A tyrosine in a strand of the ribosomal-processing cysteine protease Prp, from an unclassified Dehalobacter, lay at the centre of the site, flanked by small serine and alanine residues. A 94-residue minibinder was modelled against it. Nothing was measured: all structures and outcomes here came from computation.

Target sequence: MIKVSVSNNGFSVHGHANFKPYGEDIVCSAVSAITQSIANGLYKFCDASYASHEGLLAVYVSNPDDCCKALLFSLRYGLQQIQKEFPEYLSLTEVWDCA

Starting binder: SLLRKLRIIVSGLRNNGIKVRIVGEEEGEEEATVYLEFLEERLVGKRFASVADFQMFLLRVSQSALRESGVDISKYQIGIEVSEDSMRITLTRQ

In silico complex, binder last:
Amino acid sequence: MIKVSVSNNGFSVHGHANFKPYGEDIVCSAVSAITQSIANGLYKFCDASYASHEGLLAVYVSNPDDCCKALLFSLRYGLQQIQKEFPEYLSLTEVWDCA
Amino acid sequence: SLLRKLRIIVSGLRNNGIKVRIVGEEEGEEEATVYLEFLEERLVGKRFASVADFQMFLLRVSQSALRESGVDISKYQIGIEVSEDSMRITLTRQ
Repeated sequence: MIKVSVSNNGFSVHGHANFKPYGEDIVCSAVSAITQSIANGLYKFCDASYASHEGLLAVYVSNPDDCCKALLFSLRYGLQQIQKEFPEYLSLTEVWDCA
Repeated sequence: SLLRKLRIIVSGLRNNGIKVRIVGEEEGEEEATVYLEFLEERLVGKRFASVADFQMFLLRVSQSALRESGVDISKYQIGIEVSEDSMRITLTRQ
């Protein structure tokens, strides 16, 4: 199962979906494409920093502006669509407007 | 220089209770890296609930240390690679 956490200050992603139609893992590919695309946007527009550790990626923004929040919202929305289609392979935790 | 900024980050980590030793430094035109060994074991599981929490802490302290020293963090990207007993921090010009 892939686990993603998203907040106004960034996101973290780790794990494997263990979804393997012959020769491919389309859930891992879809999550990777979305997270890398959003991460690159965060690096370019939002002063984001990253950390990695054995299949874990964390991306952090200390003072998110509206552009950063829009990018993180888009990440959450895309992952929700994947989770809806493949609920057994993706866990999404959101720390949005609550402490 | 890039290495000076990396040393500011290392000082920030130490001020926040992360005991590390510098074991290597590299500097090029656009990027520098500092290699660190942890002087305490099992920080994850004891001080931090997860690796992700530890990573977010490291990133938050690193950006804060540079900002508090007057560095315009928009001009640099911080990358951190964490292992069980070591880490490397890379600072890249944007």

That tyrosine was the target's Tyr50. The binder's third strand paired with the backbone of Tyr50 and Ser52, while its second helix lay across the neighbouring sheet. Each variant was built on, and compared with, the best design so far, called the template.

## Ile80Phe

Ile80Phe brought a large loss in predicted affinity. In the binder's third strand, Ile80 had made backbone hydrogen bonds with target Tyr50 and Ser52 and rested against Ala51. With phenylalanine, no reliable complex emerged, suggesting that the ring was too bulky for this space.

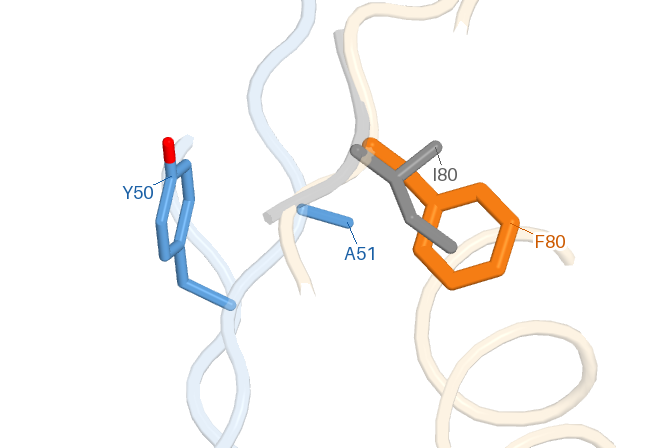
Ile80Phe near target Tyr50 and Ala51, with the old side chain in gray, the new one in orange and target residues in blue. Here and below, any dashes link polar atoms that lie close in one sampled model; some don't hold up in repeat predictions, and the text doesn't count them.

## Leu59Phe

Leu59Phe likely disfavored complex formation, and strongly. From the binder's second helix, Leu59 had covered target Ser49, Tyr50, Ala51, Ala58 and Tyr60. The variant could not be placed with confidence, perhaps because a rigid ring would not fit where leucine had.

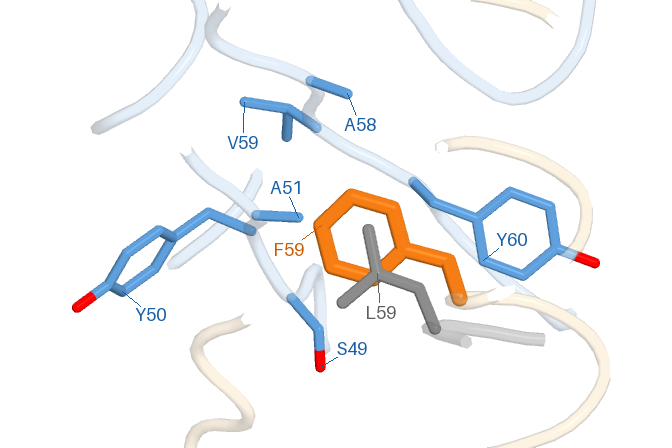
Leu59Phe with target Ser49, Tyr50, Ala51, Ala58, Val59 and Tyr60.

## Met56Ser

Against the template, the modelled binding of Met56Ser was judged far worse. Met56, on the same helix, had reached target Phe11, Ala58 and Tyr60. Serine gave no dependable binding arrangement, probably being too short and polar to cover this hydrophobic patch.

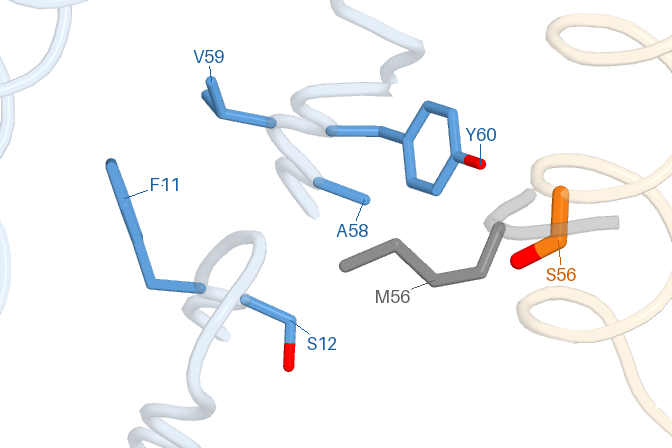
Met56Ser with target Phe11, Ser12, Ala58, Val59 and Tyr60.

## Leu59Asn

Predicted affinity fell sharply with Leu59Asn. Asparagine hydrogen-bonded to target Ser49 and the Ala58 backbone but gave up leucine's packing against Ala51 and Ala58. Binder Gln55 and Met56 also gained contacts, yet these apparently could not repay the cost of burying a polar amide in place of a hydrocarbon.

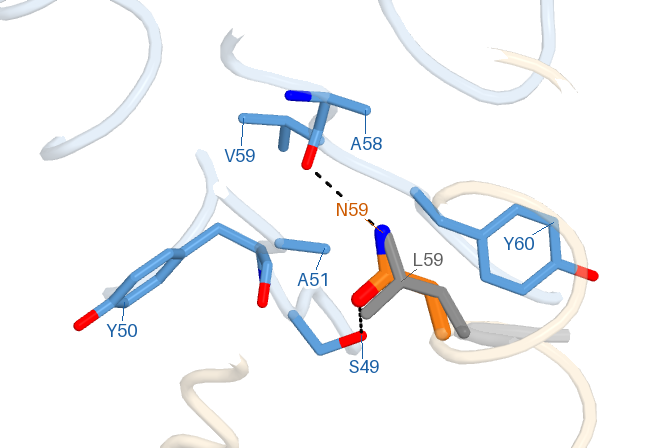
Leu59Asn with target Ser49, Tyr50, Ala51, Ala58, Val59 and Tyr60.

## Ile73Leu

Ile73Leu was predicted to favor complex formation strongly, and it entered the template. This binder loop residue lay against target Asp47 both before and after, so the contacts did not explain the gain. Leucine, branching farther from the backbone, may have suited the loop's shape better.

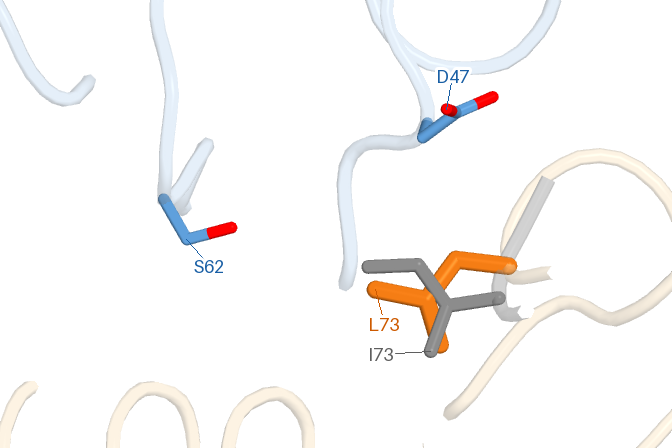
Ile73Leu with target Asp47 and Ser62.

## Gln63Glu

The Gln63Glu variant was computed to bind far worse than the template. Binder Gln63, in the second helix, had hydrogen-bonded to target Ser49 and Ser62 and to the backbones of Asp47 and Ser62. Glutamate kept only the bonds to the serine side chains, and binder Leu73 lost contact with Asp47. A negative charge near that aspartate was plausibly unwelcome.

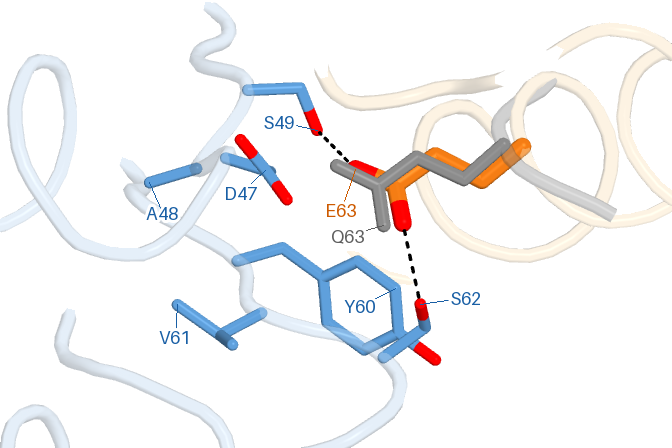
Gln63Glu with target Asp47, Ala48, Ser49, Tyr60, Val61 and Ser62.

## Glu84Lys

Glu84Lys lowered predicted affinity. Glu84, in a binder loop, had only grazed target His53, and lysine made no consistent contact with the target. The charge reversal may have mattered, but such sparse contacts offered no clear explanation.

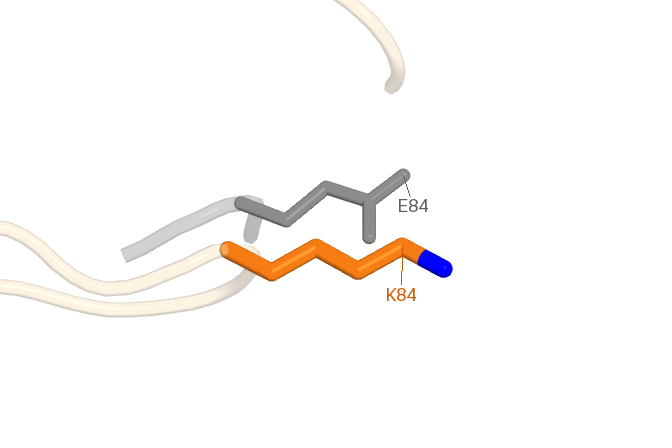
Glu84Lys, with no target residue close enough to be drawn.

## Leu59Ile/Val82Ile

Leu59Ile/Val82Ile likely hindered complex formation severely. Binder Ile59 no longer reached target Ala58. In the third strand, Ile82 kept the backbone pairing with target Ser52 but traded a hydrogen bond to His53 for packing against it.

Elsewhere, binder Gln55 gained hydrogen bonds, while Met56 lost contact with target Phe11 and Gln63 its packing against Tyr60. The helix may have shifted, though neither mutation could be blamed alone.

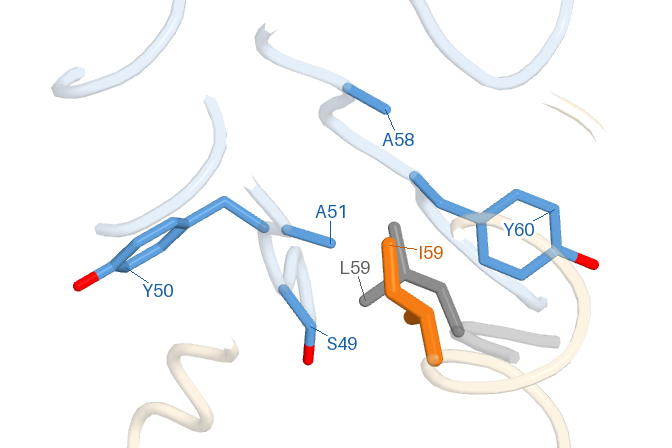
Leu59Ile with target Ser49, Tyr50, Ala51, Ala58 and Tyr60.

## Leu59Tyr/Gly79Val

Compared with the template, Leu59Tyr/Gly79Val was far worse in predicted binding. Binder Gly79, in the third strand, had just brushed target Tyr50, and the double mutant yielded no trustworthy complex. Crowding by a ring at position 59 would fit the phenylalanine result, but the added valine could also have interfered.

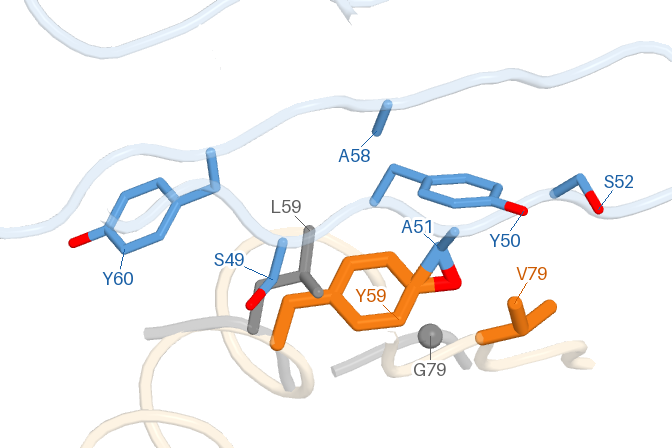
Leu59Tyr/Gly79Val with target Ser49, Tyr50, Ala51, Ser52, Ala58 and Tyr60.

## Gln77Arg

Gln77Arg produced a loss in predicted affinity. In this template, Gln77 of the binder's third strand lay against target Tyr50. Arginine touched both Tyr50 and Tyr43, and binder Gln63 added packing against target Ser62. Arginine often pairs well with aromatic rings, so the contacts left this loss unexplained.

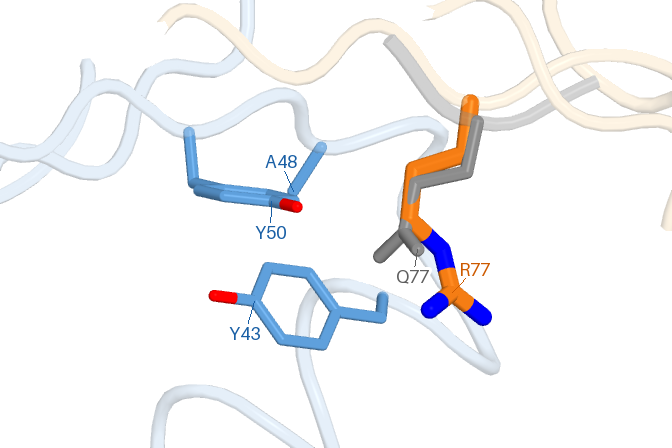
Gln77Arg with target Tyr43, Ala48 and Tyr50.

## Ile80Arg

Ile80Arg was expected to disfavor complex formation heavily. Where binder Ile80 had sat against target Ala51 within the paired strands, arginine left the binding arrangement uncertain. A long, charged side chain was probably hard to accommodate in a tight, nonpolar space.

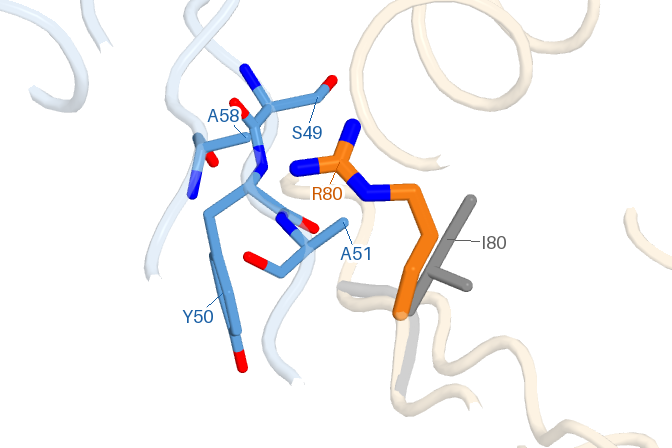
Ile80Arg, laid onto the earlier design's pose, with target Ser49, Tyr50, Ala51 and Ala58.

## Ile80Asp

The modelled binding of Ile80Asp was judged far worse than the template's. Again no credible complex formed, so bulk alone could not account for the results at this binder position. Aspartate is a poor strand former, and it would have put a charge beside the methyl group of target Ala51.

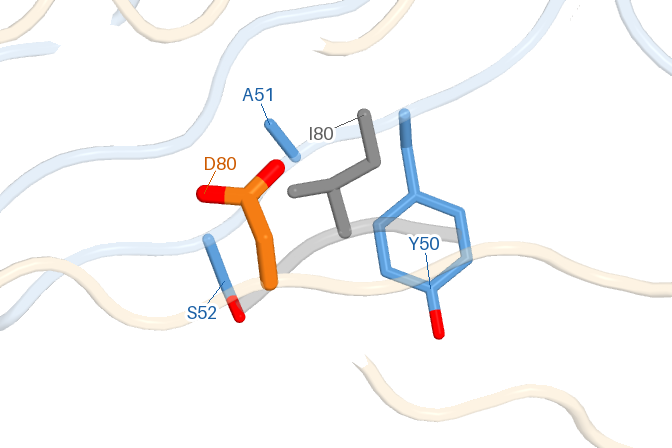
Ile80Asp with target Tyr50, Ala51 and Ser52.

## Gln63His

Gln63His raised predicted affinity and joined Ile73Leu in the template. Histidine kept the hydrogen bonds to the target's Ser49 and Ser62 side chains and packed against Ala48, Ser49, Tyr60 and Ser62. Binder Ser74 and Ile78 gained backbone hydrogen bonds to target Asp47 and Ser49, respectively, while binder Met56 exchanged target Phe11 for Val59.

Like glutamate, histidine lacked glutamine's bonds to the target backbone, so these seemed dispensable. Its ring probably helped by offering broader packing without a negative charge.

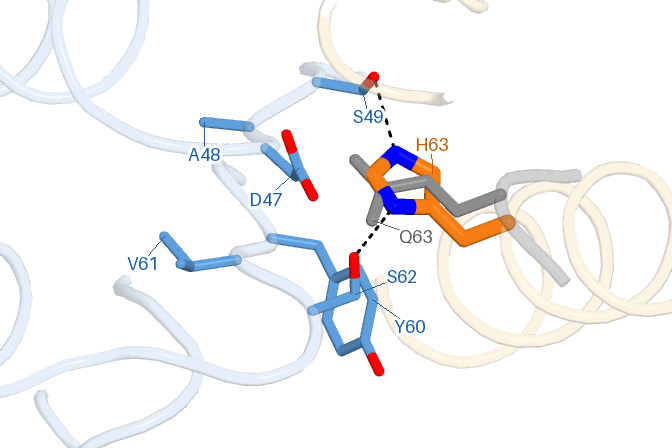
Gln63His with target Asp47, Ala48, Ser49, Tyr60, Val61 and Ser62.

## Val51Met/Gln55Leu

Val51Met/Gln55Leu likely favored complex formation, and both helix mutations were carried forward. Binder Met51 touched target His53 and Leu56, as valine had. Leu55 kept glutamine's contacts with target Ala51 and Ala58 and added Ser52 and Leu56. Binder Met56 regained target Phe11, although Glu81 lost its hydrogen bond to target Ser52.

Fuller hydrophobic coverage was a plausible cause, but the share of each mutation remained unknown.

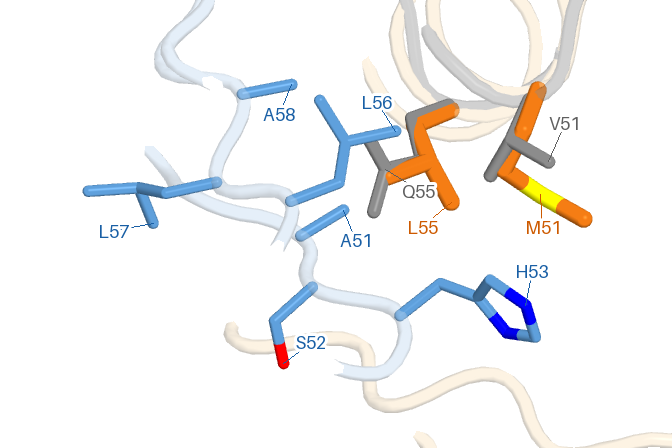
Val51Met/Gln55Leu with target Ala51, Ser52, His53, Leu56, Leu57 and Ala58.

## Gln94Glu

Set against the template, Gln94Glu was about equivalent in predicted binding and was not kept. The binder's terminal glutamine had hydrogen-bonded to the backbone of target Tyr43, which glutamate only skimmed. That peripheral bond evidently contributed little.

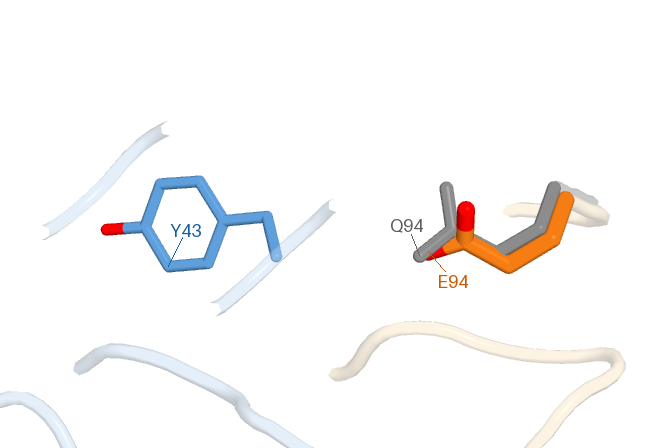
Gln94Glu with target Tyr43.

## Ile80Val

Ile80Val left predicted affinity about level, and isoleucine stayed. Valine preserved the backbone bonds with target Tyr50 and Ser52 and the contact with Ala51, while binder Arg67 gained a hydrogen bond to target Ser62. Unlike phenylalanine, arginine and aspartate, valine shares isoleucine's compact, nonpolar, beta-branched form, which probably explained the tolerance.

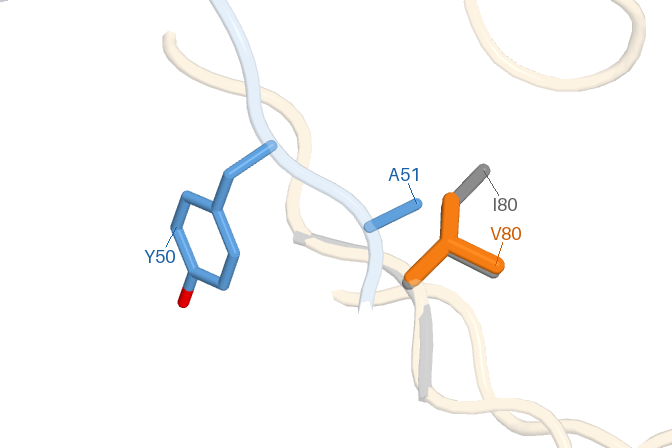
Ile80Val with target Tyr50 and Ala51.

## What the predictions favored

The best design carried Val51Met/Gln55Leu/Gln63His/Ile73Leu and was predicted to bind far better than the start, with a confidently modelled interface.

Final binder: SLLRKLRIIVSGLRNNGIKVRIVGEEEGEEEATVYLEFLEERLVGKRFASMADFLMFLLRVSHSALRESGVDLSKYQIGIEVSEDSMRITLTRQ

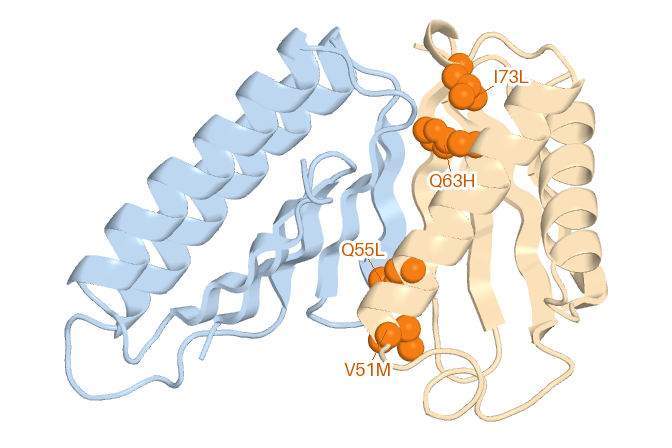
The final complex, with the target in pale blue, the binder in pale orange and side chains that differ from the start as orange spheres.

The predictions favored a binder that paired a strand with target Tyr50 and Ser52, through the backbones of its residues 78, 80 and 82, and covered the adjacent sheet with a hydrophobic helix face. Binder position 80 needed a compact, nonpolar side chain, isoleucine or valine. Leucine was preferred at 59, over target Ala51 and Ala58, and methionine at 56, reaching target Phe11 and Tyr60. Met51 and Leu55, tested only together, extended this face around target Leu56.

At the polar end of the site, the predictions favored histidine at binder position 63, between target Ser49 and Ser62, and leucine at 73, against target Asp47. They argued against aromatic or charged residues at binder position 80, rings or a polar amide at 59, serine at 56 and a negative charge at 63. Arginine at 77 and lysine at 84 were also disfavored, for less clear reasons.